# Substitutions in a minibinder against peroxynitrite isomerase

The starting design was a 72-residue helical minibinder with no reliably modelled position on its target, peroxynitrite isomerase from Nocardioides sp. All structures and binding effects described here were computed, not measured in a laboratory.

Target sequence: MPFELPDNLHPDCGPVAWLLGRWGGRGHGDYPTIEGFQYGQELVFTHDGRPFFHYFARAWIVDDAGEKVREAAQEAGFLRCKPEGRVELLLTHNTGFAEVWYGEAADGKLELTTDAVVRTESAKEYTGGKRLYGNVEGDLLYAYDMAAMGQPLQPHLWARLVRQ

Starting binder sequence: NYYGYLKKEEAAEFFVYMAFFNYRDAKRKGKKVSDKERKEIIERAKKYLKFAGLDFDKGLEKYLEKLAEELR

This is the structural model for those sequences.
Amino acid sequence: MPFELPDNLHPDCGPVAWLLGRWGGRGHGDYPTIEGFQYGQELVFTHDGRPFFHYFARAWIVDDAGEKVREAAQEAGFLRCKPEGRVELLLTHNTGFAEVWYGEAADGKLELTTDAVVRTESAKEYTGGKRLYGNVEGDLLYAYDMAAMGQPLQPHLWARLVRQ
Amino acid sequence: NYYGYLKKEEAAEFFVYMAFFNYRDAKRKGKKVSDKERKEIIERAKKYLKFAGLDFDKGLEKYLEKLAEELR
Repeated sequence: MPFELPDNLHPDCGPVAWLLGRWGGRGHGDYPTIEGFQYGQELVFTHDGRPFFHYFARAWIVDDAGEKVREAAQEAGFLRCKPEGRVELLLTHNTGFAEVWYGEAADGKLELTTDAVVRTESAKEYTGGKRLYGNVEGDLLYAYDMAAMGQPLQPHLWARLVRQ
Repeated sequence: NYYGYLKKEEAAEFFVYMAFFNYRDAKRKGKKVSDKERKEIIERAKKYLKFAGLDFDKGLEKYLEKLAEELR
């Protein structure tokens, strides 16, 4: 589906406008403390003309044949747009975390780094992350590096999603 | 430009940057990167480029190894 800029988009959201809409596809996960896995994912960015997007993503584990095995993590929050491509992302996770991310967007790229992480008493240890999102010829590709469970910042998730 | 997008070549540079990101920060702080860590960085870059739909060829592989050497 071709993307078209909404008439009511706030100017500060221009650098991330390409994220708007629904995306679906596949990703891979790995980390020293877990076995590698594959997942399906759907995520959506929406707006109402103010300088922020609402964001929701859900994932599910898949087997080698691509069939869903079980539900996986969800995350939701707000991507706040500031002048000159600056962004702030507020996220919550069903796995017990809340995060503040800061970053920049330009030229089909969005780069984010955690500023703060808060977790519930029962959540696993997690101290920070970095995310890169790219509009690669109309597809959404991302990579997510994580510092958790005593491990230094290193690759955790990477995915390719197509516009739905 | 509101509508900016990455072509495959630009995506390769972007995702290679991600693969080296945490080690660039470590080098800035004077931490050395082991041979094992450099091999892991190269493998991560290959994984990311594969998801970007980019084929690995000998030229690109040499480029990744050159970047990894800069972390020594």

Each mutant was made from the running best, initially the starting design, and compared with it. All substitutions were in the binder.

## Mutant 1

Tyrosine 2 to leucine, asparagine 22 to leucine and lysine 47 to isoleucine altered the N-terminal loop, first helix and second helix, respectively. Neither this mutant nor the starting design was the better predicted binder. Both lacked a dependable placement, and the starting design was retained.

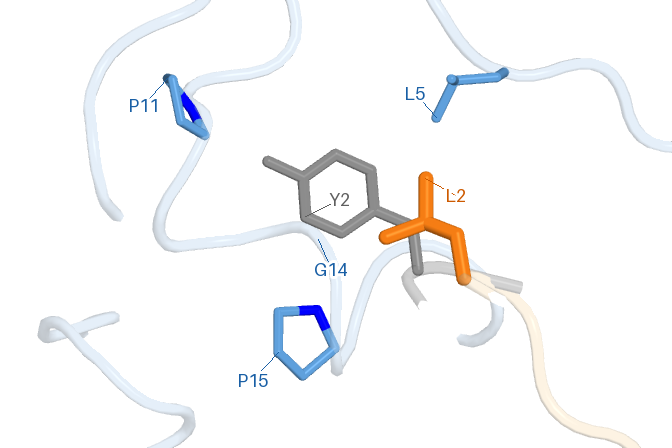
Tyrosine 2 to leucine, with the old side chain gray, the new one orange, and target Leu5, Pro11, Gly14 and Pro15 blue. Only one of the repeated predictions is pictured each time, with dashes for its possible hydrogen bonds; only those that persist from model to model count as bonds in the text.

## Mutant 2

Alanine 11 to methionine, in the first helix, and lysine 47 to tryptophan left predicted affinity equally poor. No trustworthy interface emerged, and neither was kept.

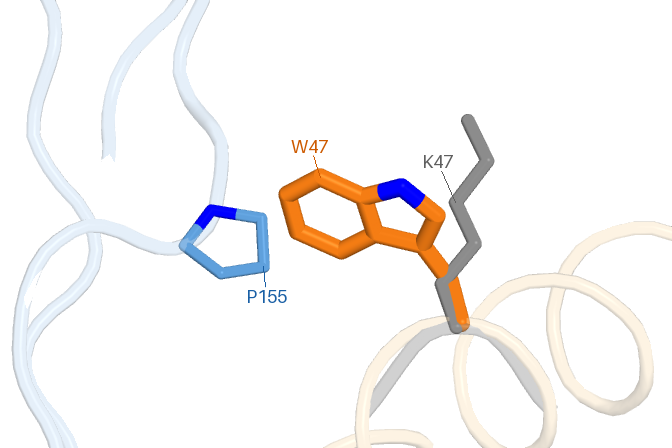
Lysine 47 to tryptophan near target Pro155, with the old binder superimposed on the new pose.

## Mutant 3

The second helix received arginine 44 to asparagine, tyrosine 48 to lysine and alanine 52 to phenylalanine. This form was predicted to grip the target far more tightly and became the running best.

The binder now settled against the target's strands. Asn44 touched target Pro155, while Lys48 lay against target Ala143 and Trp158 and formed a salt bridge with Asp145. Phe52 covered target Leu141, Trp158 and Ala159, a nonpolar patch suited to an aromatic ring. No single substitution could be credited.

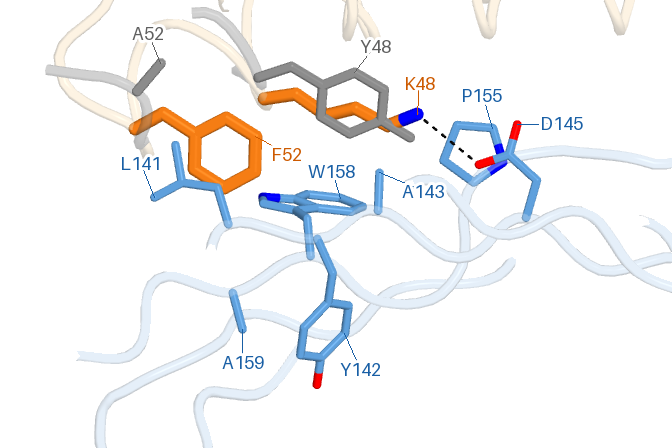
Tyrosine 48 to lysine and alanine 52 to phenylalanine, with target Leu141, Asp145 and Trp158.

## Mutant 4

With asparagine 22 to glutamate, lysine 48 to arginine and phenylalanine 52 to alanine, modelled binding was probably worse, and the running best stood.

The binder sat differently. Position 22 traded a hydrogen bond with target Asp145 for a salt bridge with target Lys130. Arg48 still paired with target Asp145 but approached the positive Lys130, and Ala52 reached only target Trp158. Repulsion or lost packing may have contributed.

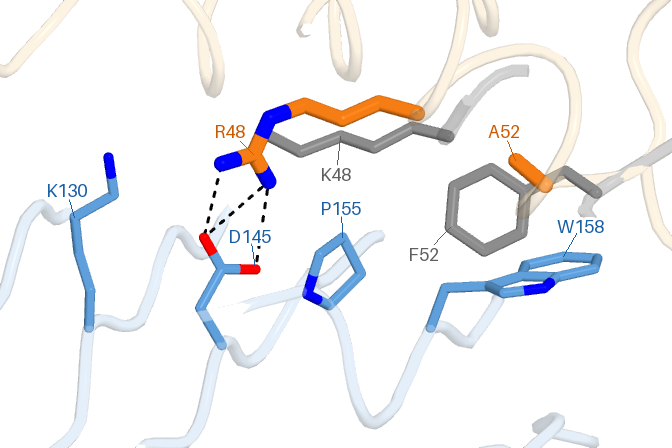
Lysine 48 to arginine and phenylalanine 52 to alanine near target Lys130, Asp145 and Trp158, with the old binder superimposed.

## Mutant 5

With leucine 6 to methionine and asparagine 22 to glutamate, the binder's predicted hold was stronger. Both were carried forward.

In the loop, Met6 kept the backbone hydrogen bonds to target Asn135 and Glu137 and contact with Lys109, while exchanging target Val136 for Gly134. Glu22 lost the hydrogen bond to target Asp145 and put a like charge beside it. That looked unfavorable, so the contacts did not readily explain the gain.

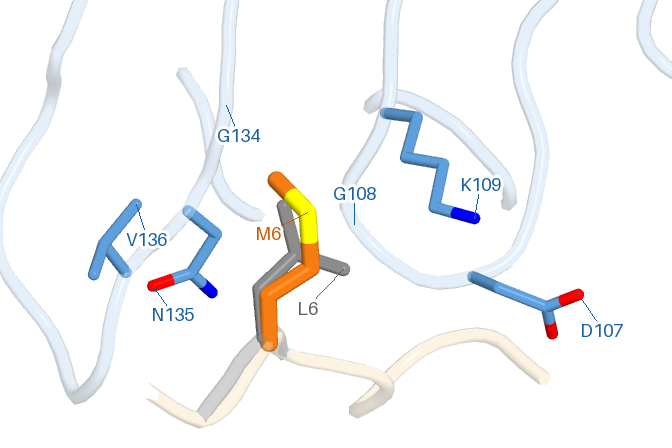
Leucine 6 to methionine, with target Lys109, Gly134, Asn135 and Val136.

## Mutant 6

With tyrosine 2 to aspartate and phenylalanine 15 to methionine, predicted affinity sank far below the running best, and both were discarded.

Asp2 lost the packing against target Gly14 and Pro15. In the first helix, Phe15 had spanned target Leu132, Leu141, Tyr142 and Ala143, whereas Met15 met only Val136 and Leu141 as the binder shifted. Either ring may have helped seat it.

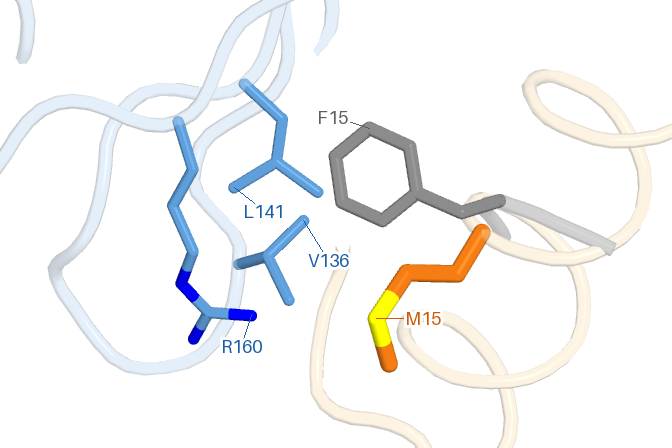
Phenylalanine 15 to methionine near target Val136 and Leu141, with the old binder superimposed.

## Mutant 7

This mutant combined phenylalanine 15 to tryptophan, glutamate 22 to asparagine and phenylalanine 52 to tryptophan. The running best remained by far the better predicted binder.

Both tryptophans kept their predecessors' partners, Trp52 added target Ala143 and Arg160, and Asn22 hydrogen-bonded to target Lys130 and Asp145. However, binder Phe14 and Met18 lost contacts, suggesting that the larger rings disturbed neighboring packing.

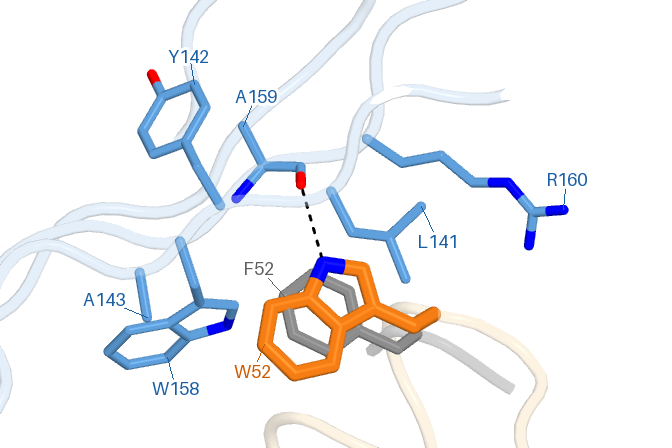
Phenylalanine 52 to tryptophan, with target Leu141, Ala143, Trp158 and Arg160.

## Mutant 8

Phenylalanine 15 to valine with asparagine 44 to tryptophan compromised predicted affinity, and the pair was dropped.

The binder adopted another pose, with Val15 only grazing target Val136 and position 44 moving from target Pro155 to Leu141 and Arg160. Valine was perhaps too short to replace the ring.

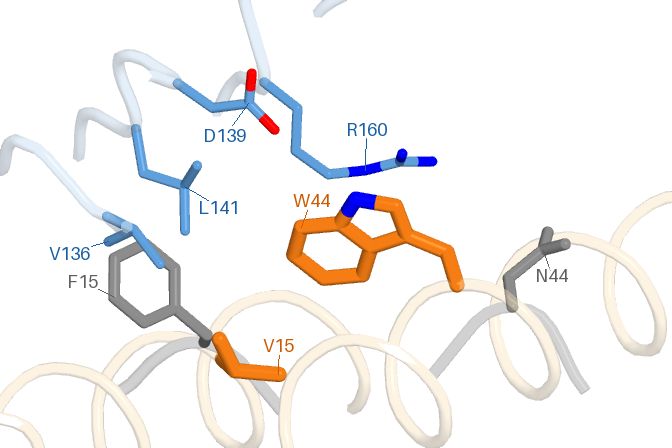
Phenylalanine 15 to valine and asparagine 44 to tryptophan near target Val136, Leu141 and Arg160, with the old binder superimposed.

## Mutant 9

The form carrying phenylalanine 51 to leucine and phenylalanine 52 to alanine was predicted to grip far less tightly and was rejected.

Phe51 had rested on target Gly27 and His28 and shared target Trp158 and Ala159 with Phe52. Without these rings the binder could no longer be placed reliably, suggesting that together they anchored the second helix.

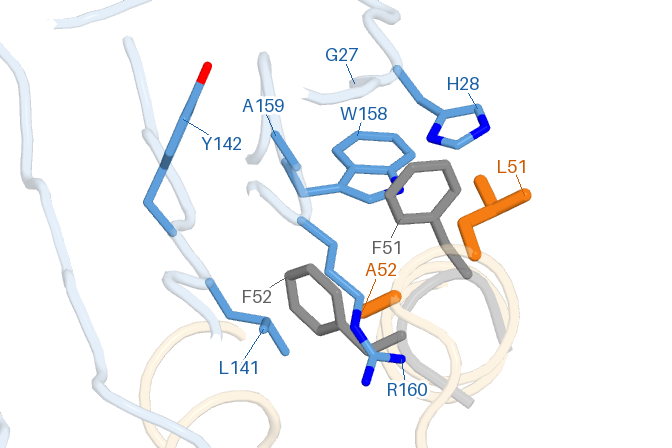
Phenylalanine 51 to leucine and phenylalanine 52 to alanine, with target Gly27, His28, Leu141 and Trp158.

## Mutant 10

With glycine 4 to arginine, tyrosine 5 to glutamine and lysine 48 to valine, modelled binding was about the same, so none was adopted.

Position 4 exchanged a backbone hydrogen bond to target Asn135 for contact with Asp107. Gln5 kept target Asn135 and Glu137 as partners and hydrogen-bonded to the Gly138 backbone. Val48 retained target Trp158 and added Pro155, so a positive charge there appeared dispensable.

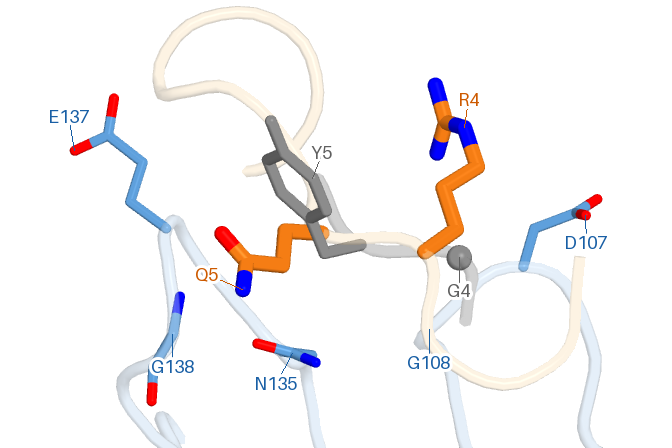
Tyrosine 5 to glutamine and glycine 4 to arginine, with target Asp107, Asn135, Glu137 and Gly138.

## Mutant 11

With arginine 24 to lysine and lysine 31 to arginine, the predicted hold was stronger, and this became the running best.

Position 24, in the first helix, made no persistent target contact before or after. In a loop, Arg31 reached target Pro152, where lysine had found no stable partner. Arginine's broad guanidinium group may have supplied useful packing, although the substitutions were not separated.

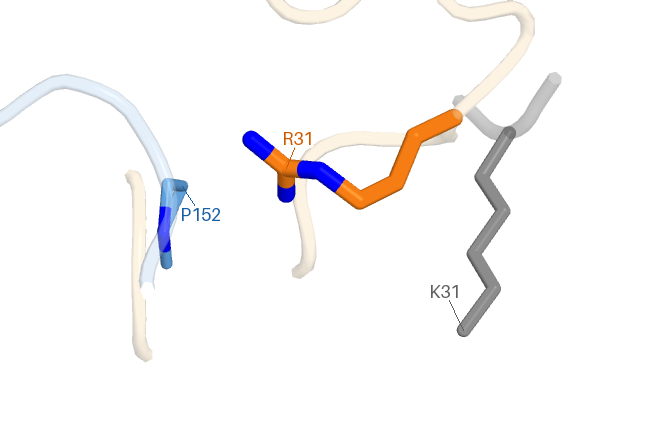
Lysine 31 to arginine, with target Pro152.

## Mutant 12

With phenylalanine 14 to methionine, lysine 47 to tryptophan and lysine 48 to leucine, computed affinity fell far below the running best, which was retained.

Met14 kept target Lys109 and Leu132 but lost Tyr133. Trp47 gave up a salt bridge with target Asp30 and scarcely met Trp158, while Leu48 lost target Ala143. Any of these losses could have mattered.

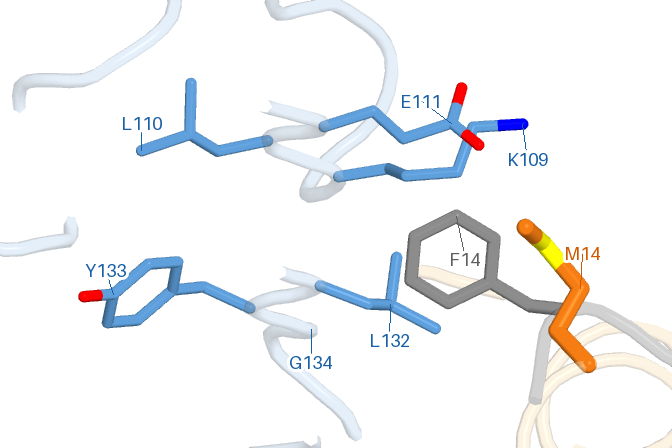
Phenylalanine 14 to methionine, with target Lys109, Leu132 and Tyr133.

## Mutant 13

Glycine 4 to phenylalanine was paired with phenylalanine 52 to valine. Of the two designs, the running best was much the better predicted binder and stayed.

The binder shifted, with Phe4 reaching target Leu5, Ala17 and Trp18. Val52 lost target Trp158, and Met6 lost its backbone bond to target Glu137. The new loop packing apparently could not compensate.

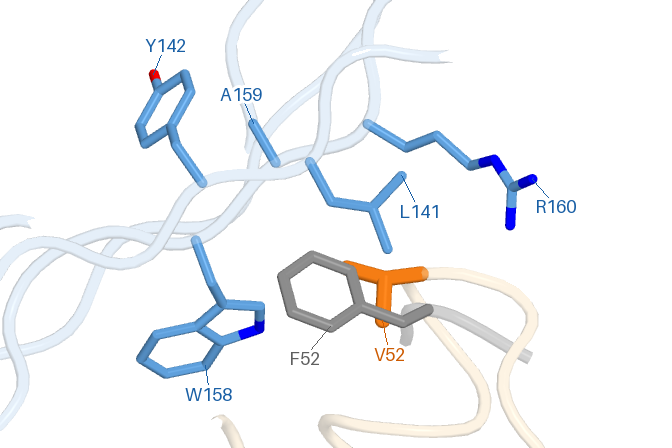
Phenylalanine 52 to valine, with target Leu141, Trp158 and Ala159.

## Mutant 14

Lysine 47 to isoleucine and lysine 48 to isoleucine severely reduced predicted affinity and were discarded.

Ile47 could not pair with target Asp30 and only brushed Trp158. Ile48 contacted target Pro155 and Trp158, as the tolerated Val48 had. This pointed to the loss of Lys47 as the likelier cause, without proving it.

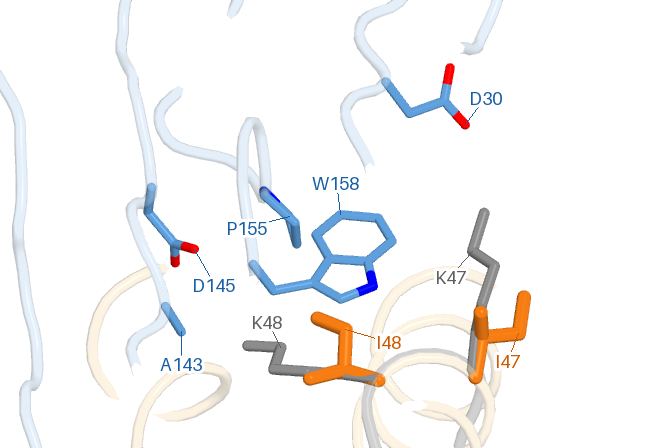
Lysine 47 to isoleucine and lysine 48 to isoleucine, with target Asp30, Pro155 and Trp158.

## Mutant 15

The form with tyrosine 2 to glutamate, tyrosine 5 to glutamate and phenylalanine 52 to leucine was predicted to grip far less tightly and was not kept.

Position 2 lost a marginal contact with target Gly14. Glu5 left target Asn135 but stayed against the acidic Glu137, a potentially unfavorable neighbor. Leu52, like valine, missed target Trp158, suggesting that hydrophobicity alone was insufficient there.

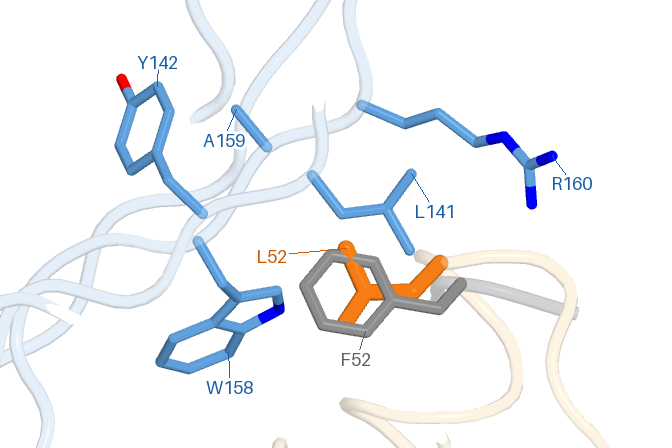
Phenylalanine 52 to leucine, with target Leu141, Trp158 and Ala159.

## Mutant 16

With tyrosine 3 to glutamate and glutamate 22 to isoleucine, expected binding was about the same, leaving the running best unchanged.

Position 3 moved from target Leu5 and Ala17 to Gly14. Ile22 removed the like charge beside target Asp145 and touched Leu153 and Gln154. The effects may have been small or may have cancelled.

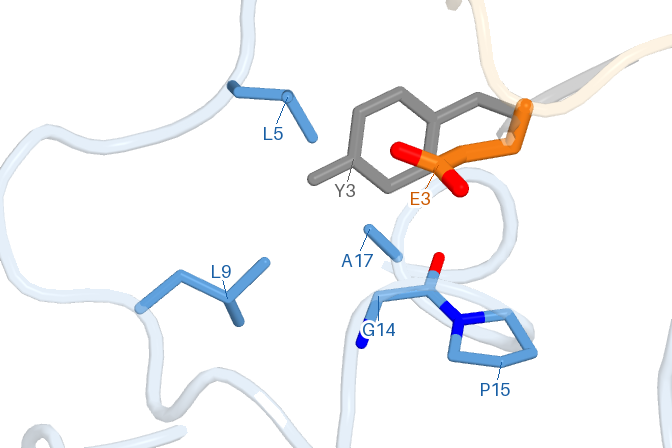
Tyrosine 3 to glutamate, with target Leu5, Gly14 and Ala17.

## The final design and what the target wants

Mutant 11 was the overall best, with far better predicted binding than the start. It carried Met6, Glu22, Lys24, Arg31, Asn44, Lys48 and Phe52.

Final binder sequence: NYYGYMKKEEAAEFFVYMAFFEYKDAKRKGRKVSDKERKEIIENAKKKLKFFGLDFDKGLEKYLEKLAEELR

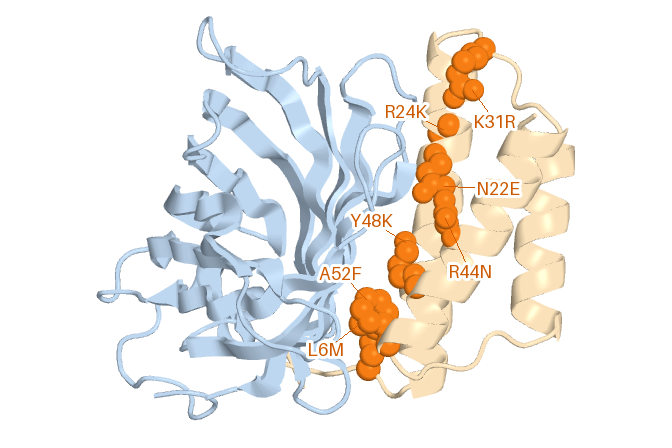
The final complex, with the target pale blue, the binder pale orange and side chains that differ from the start as orange spheres.

The predictions favored phenylalanines spread across the target's strands: binder Phe14 and Phe15 around target Leu132, and binder Phe51 and Phe52 around target Trp158. They also favored a positive side chain at binder position 47, opposite target Asp30, and backbone pairing of binder Met6 with target Asn135 and Glu137. Binder Arg31 may have usefully extended the interface to target Pro152. Binder positions 3, 4, 5, 22 and 48 tolerated some changes in chemistry.

The predictions argued against shrinking those phenylalanines, enlarging Phe15 and Phe52 together to tryptophan, or making position 47 hydrophobic, even when new contacts appeared elsewhere. Because every mutant combined substitutions, these preferences for individual positions remain inferences.